An arginine on a helical stretch of the target stands out from the leucines and phenylalanines that make up much of this binding site. The target is HypA from Actinomycetota, a nickel metallochaperone of hydrogenase maturation, and the binder is an antibody Fv. All structures and binding effects described here are computed rather than measured.

Target sequence: MGEITTFRCTDCGYESAAIRWGVSVTDPRRRFLPAQCLSCKEYVEVDLTGADLLVDDFFCPTCGAQVFFVERADAYACPKCGGTHVGPHQGPAYW

Starting design: VH: QVQLVQSGAEVKKPGASVKVSCKAFGYQFINREIHWVRQAPGQGLEWVGWIYPVFGDTNYAQKFQGRVTMTRDTSISTAYMELSRLRSDDTAVYYCARSSPLRNILYIWGQGTMVTVSS VL: DIQMTQSPSSVSASVGDRVTIACRASESIDDDLNWYQQRPGKAPQLLIYAASELVSGVPSRFSGSGSGTDFTLTINSLQPEDFATYYCQQDYDDTVTFGGGTKLEIK

Computed backbone of the complex, before any changes:
């Protein structure tokens, strides 16, 4: 189910933009996942719609740098303070 | 073209160490796990572990914990596996393989490196 | 640790036969099961991922099924190039476990 999430740091109050996470409830071909940019450090959404998940690379939609998917990380770093008390906060809306 | 190219065959004596390299071409090296999988002659596939190049963190199969060290050099897109205190039953072909972005599905494989341990 | 049990260890078959290979996980792994083909002297090649998803370019005579603990790879109408060793592999947790392999030999 497609949810809308923000990443929040409890140490410094950092909050990401809204991020689509999952498969669209109206179009199962549309899929987004949260990632963290290796350059700008922001939490971003990455569009996986139509991607070849065996081979394709994925990039930050803002700056074009490499990303890593949040689901593959052991801990999240805050882009503002560098602390590790960042977590997802699911909003009430779906997409 | 996505490709993994491994270092050449090694012959070692028991008690020595071996370090195998795996150089990546044609993709974003740092954001995919590199797995190491070995295969003794006539035997099945055995997972050794993975390294995630962006952070350098590793996960080793319990059997190899304490004898294997996986590293990388991101400036040359190369992963390494070092196995110490070699025994004759470490004789195998050692493969590197790249994970898919979201799961440990191993689609791209290196050509393999034969490591022979003999007295 | 998740253990993968593959059967049979070998099978003899003829061109045109239908072959089924089984893989069993020691605990439920949902559909997190992949199948590989390996020819002698070559690296393994991915055939199927997520239990049933056929890799692009793999012939449609290959199919996978199952979920939970019991999985099968089916090869319909065997061709000469299908005589190889087949491995299942779990990716349910952050580790990897392979089955023991099934060698498919020409009769």
């Amino acid at each position: 189910m497609g949810e809308i999430t923000t990443f929040r740091c409890t140490d410094c109050g950092y909050e990401s933009a809204a991020i689509r996470w999952g498969v669209s409830v109206t179009d199962p071909r549309r899929r987004f996942l949260p990632a963290q940019c290796l350059s700008c450090k922001e939490y971003v959404e990455v569009d996986l719609t139509g991607a070849d998940l065996l081979v394709d690379d994925f990039f930050c939609p803002t700056c074009g740098a490499q990303v890593f998917f949040v689901e593959r990380a052991d801990a999240y770093a805050c882009p503002k303070c560098g602390g590790t008390h960042v977590g997802p906060h699911q909003g009430p809306a779906y997409w | 073209q996505v490709q993994l190219v491994q270092s050449g065959a090694e012959v070692k004596k028991p008690g020595a160490s071996v370090k195998v390299s795996c150089k990546a071409f044609g993709y974003q090296f740092i954001n995919r796990e590199i797995h190491w999988v070995r295969q003794a002659p006539g035997q099945g596939l055995e997972w050794v572990g993975w390294i995630y190049p962006v952070f350098g963190d590793t996960n080793y199969a319990q059997k190899f914990q304490g004898r294997v060290t996986m590293t990388r050099d991101t400036s040359i897109s190369t992963a390494y596996m070092e196995l110490s205190r070699l025994r004759s039953d470490d004789t195998a072909v050692y493969y590197c393989a790249r994970s898919s972005p979201l799961r440990n599905i191993l689609y791209i494989w290196g050509q393999g490196t034969m490591v022979t341990v003999s007295s | 640790d998740i253990q993968m049990t593959q059967s049979p260890s070998s099978v003899s078959a003829s061109v045109g036969d239908r072959v089924t290979i089984a893989c069993r996980a020691s605990e439920s792994i949902d559909d997190d099961l992949n199948w590989y083909q390996q020819r002698p002297g070559k690296a393994p090649q991915l055939l199927i991922y997520a239990a049933s998803e056929l890799v692009s370019g793999v012939p449609s005579r290959f199919s996978g099924s199952g979920s939970g603990t019991d999985f099968t790879l089916t090869i319909n109408s065997l061709q000469p190039e299908d005589f190889a060793t087949y491995y299942c592999q779990q990716d349910y947790d952050d580790t990897v476990t392979f089955g023991g392999g099934t060698k498919l030999e020409i009769k």

Binder residues are marked HC (heavy chain) or LC (light chain) and numbered sequentially along each chain, not by an antibody scheme; unmarked residues belong to the target. At the start, that arginine, Arg72, forms a salt bridge with HC Glu33. Leu54, in a target loop, lies against HC Ser100, HC Ile105 and HC Tyr107 of CDR-H3, along with LC Leu46, LC Tyr49 and LC Val55. CDR-H1 meets Asp56, Asp57, Gln66 and Val67, while CDR-H2 covers Phe68. Each trial is compared with the template, the best design so far.

Trial 1 makes HC S100Q in CDR-H3, and the modelled interaction gets stronger. Serine touched Leu54, whereas the longer glutamine reaches Leu53. HC Arg32 also trades its salt bridge with Asp57 for hydrogen bonds to the backbone of Leu53 and Leu54. This closer hold on the loop may outweigh the contacts that HC Pro101 and HC Leu102 lose with Phe58 and Arg72, respectively. The mutation is carried forward.

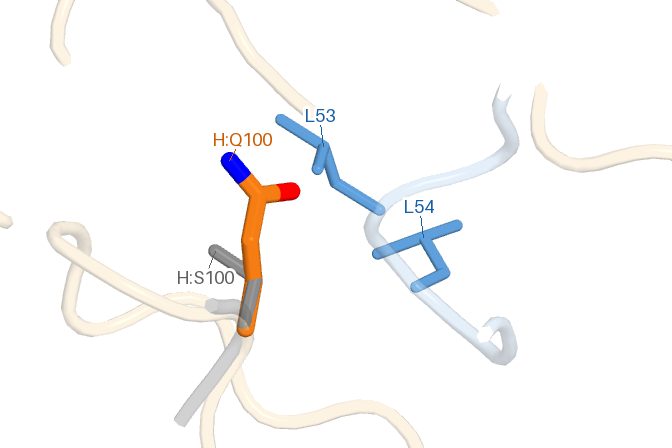
HC S100Q beside target Leu53 and Leu54, with the old side chain gray, the new one orange and target residues blue. Throughout, dashed lines are the polar contacts of just the one model drawn; the text counts only contacts that most of the models share.

Trial 2 combines HC Q28A, N31Q and R32H in CDR-H1, leaving predicted affinity about the same. Alanine keeps the backbone hydrogen bond to Asp57 but loses the Phe59 contact and the bond to Gln66. HC Gln31 extends to Phe58, while histidine bonds to Asp57 in place of arginine's bonds to the loop backbone. Gains and losses may cancel, and the template stands.

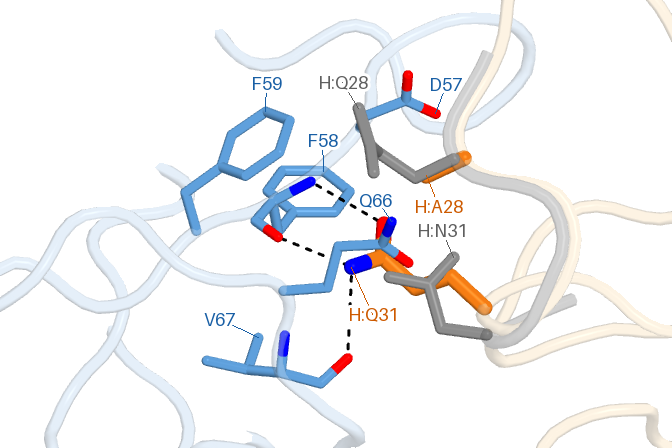
HC Q28A and N31Q with target Asp57, Phe58, Phe59, Gln66 and Val67.

In trial 3, HC V54A in CDR-H2 brings a large predicted loss. Valine spans Leu38 and Phe68, but alanine reaches only Phe68. Trimming the branched side chain probably leaves a gap between these hydrophobic residues. Valine stays.

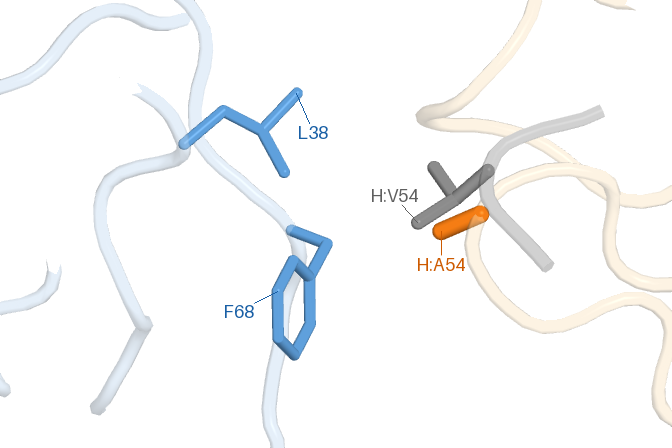
HC V54A with target Leu38 and Phe68.

Trial 4 pairs HC I30L in CDR-H1 with HC Y52F in CDR-H2, and predicted affinity is higher. Leucine lies against Leu38 and Gln66 as isoleucine did, and its backbone now hydrogen-bonds to Gln66. Phenylalanine preserves the ring's contact with Arg72, and nearby HC Phe55 picks up Ala73. This trial alone cannot divide the credit, and both mutations enter the template.

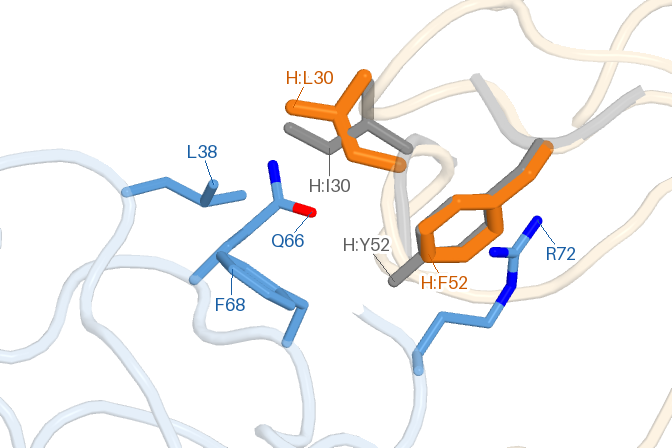
HC I30L and Y52F with target Leu38, Gln66, Phe68 and Arg72.

Trial 5, HC R32N, is predicted to be damaging. Arginine's guanidinium group donates hydrogen bonds to the backbone of Leu53, Leu54 and Asp56; asparagine, presumably too short, finds no lasting partner. Among other shifts, HC Gln28 loses Phe59 and its bond to Gln66, though it gains one to the Phe58 backbone. Arginine is retained.

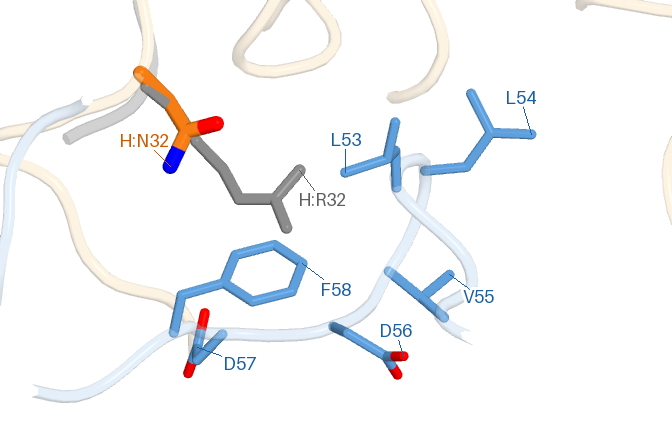
HC R32N beside the target loop from Leu53 to Phe58.

Trial 6 restores tyrosine with HC F52Y, and the modelled interaction is essentially unchanged. Either ring rests against Arg72, so the hydroxyl seems to matter little. By inference, the gain in trial 4 owes more to HC I30L. The template keeps phenylalanine.

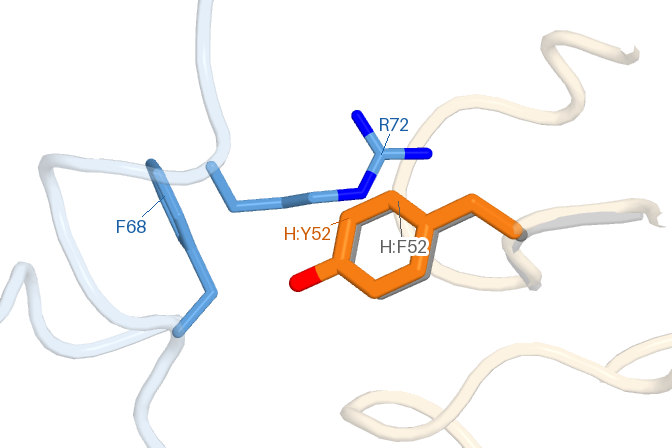
HC F52Y with target Phe68 and Arg72.

In trial 7, HC R103K in CDR-H3 is predicted to be tolerated. Neither side chain holds a steady contact with the target, and the positive charge is conserved. With nothing gained, the mutation is set aside.

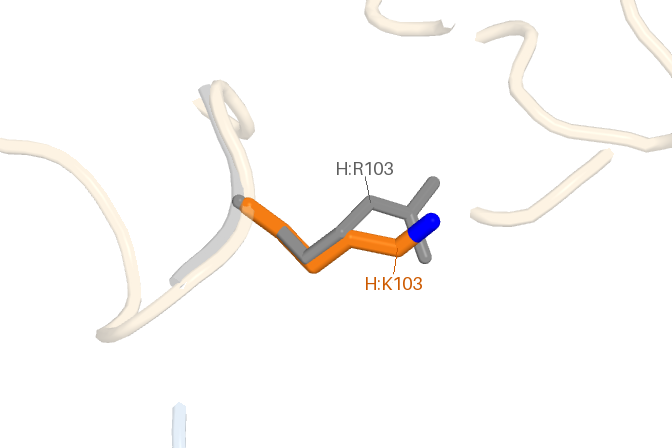
HC R103K, with no target residue near enough to be drawn.

Trial 8 brings together HC N31Q, E33H and P101V for a predicted gain. Glutamine keeps asparagine's bond to the Val67 backbone and leaves Phe68 for Phe58, which it both touches and hydrogen-bonds at the backbone. Valine retains proline's contacts with Leu53 and Phe69 and adds Phe58. Unlike proline it has a backbone NH, which may explain a new main-chain hydrogen bond with Leu53.

Around Arg72, histidine replaces the glutamate salt bridge with simple packing, and a salt bridge from HC Asp57 also disappears, as do contacts from HC Trp50 and HC Leu102. Arg72 instead hydrogen-bonds to HC Ser99 and the backbones of HC Gln100 and HC Val101. Well-placed neutral partners can apparently satisfy its charge. All three mutations are adopted, with their separate shares unresolved.

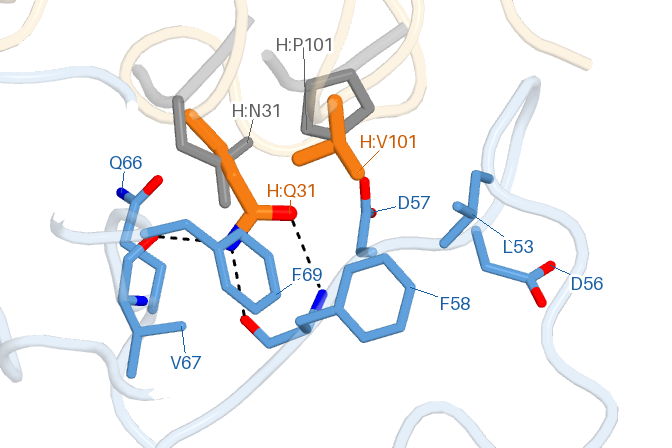
HC N31Q and P101V with target residues including Leu53, Phe58, Val67 and Phe69.

With HC L102M in trial 9, predicted affinity holds level. Methionine meets Leu33, Phe69 and Glu71 as leucine does, but misses Leu53. This largely hydrophobic patch seems to accept either shape from CDR-H3, and leucine remains.

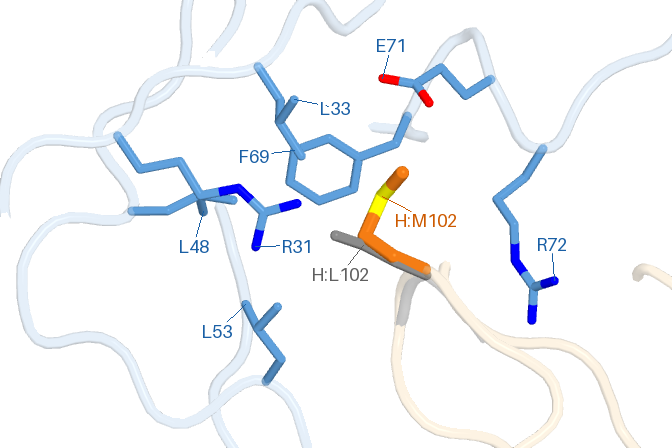
HC L102M with target residues including Leu33, Leu53, Phe69 and Glu71.

Trial 10 introduces HC R32L and Y107L, and the modelled interaction gets much weaker. The side chain of HC Leu32 cannot donate hydrogen bonds, and arginine's links to the loop backbone vanish. HC Leu107 keeps Leu54 but loses Val55. The main-chain bond between HC Val101 and Leu53 goes too, suggesting a wider loosening along the loop. Neither mutation is kept.

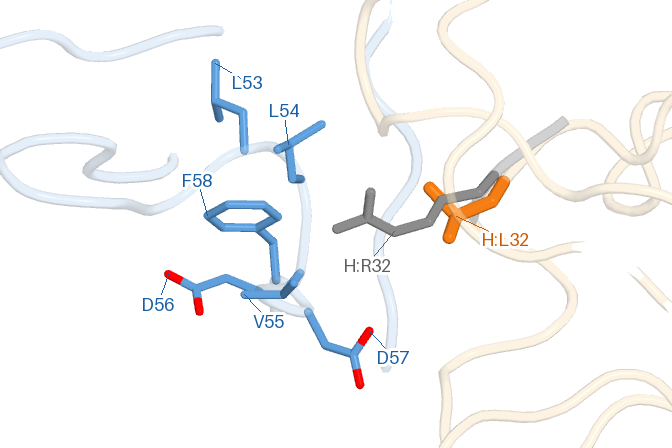
HC R32L beside the target loop from Leu53 to Phe58.

Trial 11, HC L30Q, yields no clear predicted gain or loss. Glutamine still touches Leu38, perhaps through its methylene groups, but gives up Gln66. A strictly hydrophobic side chain therefore seems unnecessary here. The template is unchanged.

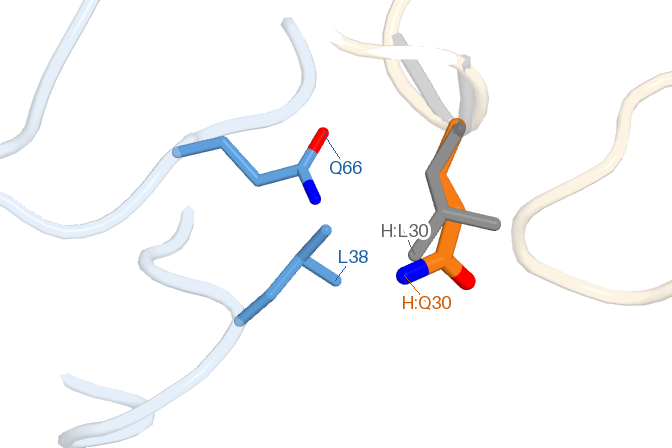
HC L30Q with target Leu38 and Gln66.

HC R103M, in trial 12, leaves predicted affinity much as it was. Arginine and methionine alike only graze Arg72, so the charge at this peripheral position appears to contribute little. Arginine stays in the template.

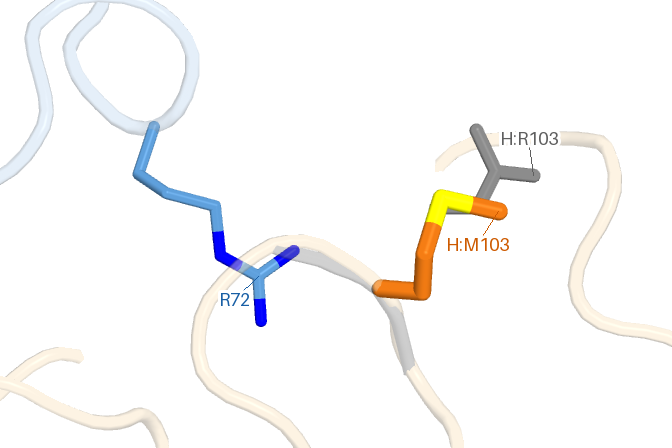
HC R103M near target Arg72.

Trial 13 makes HC Y107G, which is predicted to be tolerated. Tyrosine covers Leu54 and Val55, while glycine scarcely reaches Leu54, so the contacts do not explain why losing the ring costs so little. The result points toward HC R32L as the main fault in trial 10, although HC Y107L is not tested alone. Tyrosine is kept.

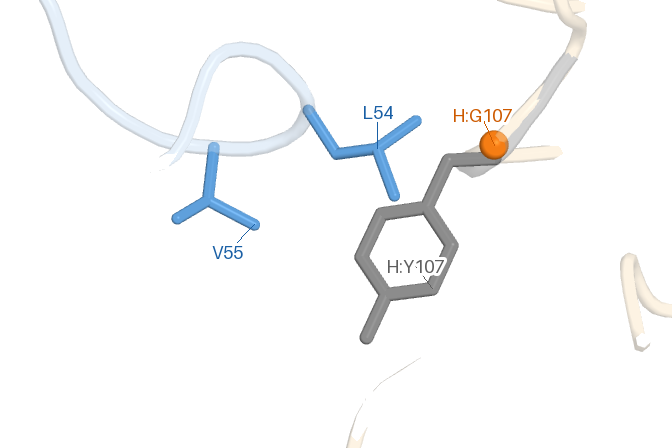
HC Y107G with target Leu54 and Val55.

Trial 14 combines HC Q28S, L30N and Q100T, and predicted affinity is lower. Serine keeps only a hydrogen bond to Gln66, losing Asp57 and Phe59, and asparagine withdraws from Leu38. Threonine reproduces glutamine's contacts with Leu53, Leu54 and Arg72. Meanwhile HC Arg32 leaves the backbone of Leu53 and Leu54 for that of Val55 and a salt bridge with Asp57, much like trial 1 in reverse. Either this shift or the thinner CDR-H1 packing could be responsible, and the set is dropped.

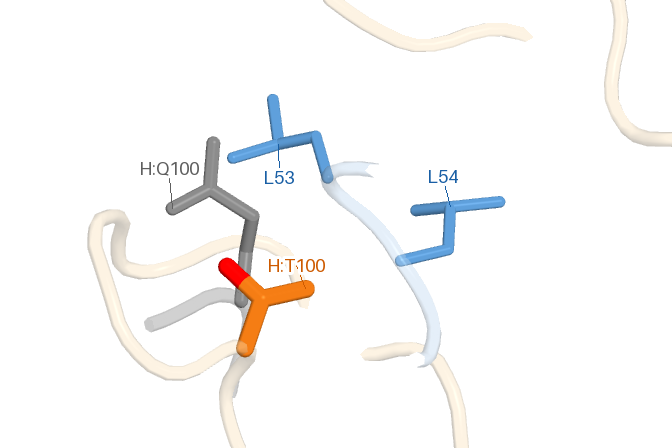
HC Q100T with target Leu53 and Leu54.

In trial 15, HC Q28K makes little difference to the modelled interaction. Lysine loses the hydrogen bond to Gln66 but keeps the backbone bond to Asp57, and its long chain still lies along Asp57, Phe59 and Gln66. The side-chain amide thus appears dispensable. The template retains glutamine.

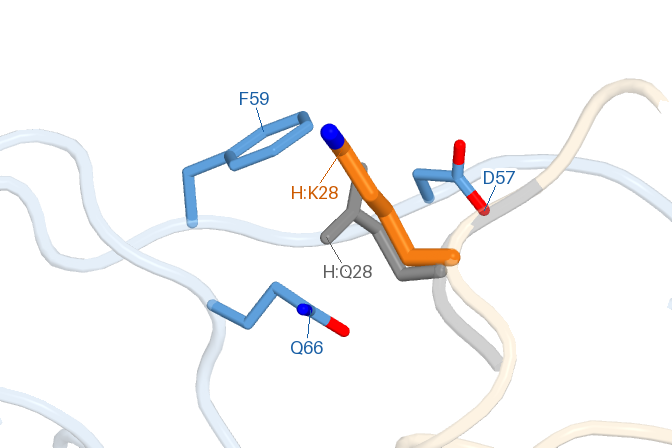
HC Q28K with target Asp57, Phe59 and Gln66.

The best design overall is the one from trial 8, carrying HC I30L, N31Q, E33H, Y52F, S100Q and P101V with an unchanged LC. Its predicted binding is far stronger than that of the start, and its interface is modelled with confidence.

Final design: VH: QVQLVQSGAEVKKPGASVKVSCKAFGYQFLQRHIHWVRQAPGQGLEWVGWIFPVFGDTNYAQKFQGRVTMTRDTSISTAYMELSRLRSDDTAVYYCARSQVLRNILYIWGQGTMVTVSS VL: DIQMTQSPSSVSASVGDRVTIACRASESIDDDLNWYQQRPGKAPQLLIYAASELVSGVPSRFSGSGSGTDFTLTINSLQPEDFATYYCQQDYDDTVTFGGGTKLEIK

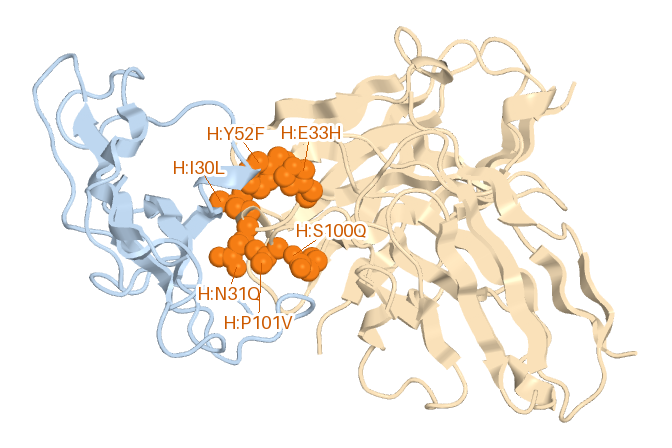
The whole final complex, with the target pale blue, the binder pale orange and side chains that differ from the start as orange spheres.

The predictions favor a binder that hydrogen-bonds to the target's backbone from Leu53 to Phe58 while covering the hydrophobic side chains nearby. That calls for a long donor, arginine, at HC 32, supported by HC Arg98, and for glutamine at HC 100. Glutamine at HC 31, histidine at HC 33 and valine at HC 101 are favored as a set, with Arg72 held by neutral hydrogen-bond partners and an aromatic ring at HC 52. Hydrophobic cover comes from valine at HC 54, leucine or methionine at HC 102, and the unvaried LC residues around Leu54, while leucine or glutamine at HC 30 reaches Leu38.

HC 103 and HC 107 allow some latitude, and HC 28 accepts lysine. The changes to avoid, on these predictions, are shrinking HC Val54 to alanine, replacing HC Arg32 with a residue that cannot bond to the loop, and placing short polar side chains at HC 28, 30 and 100 together.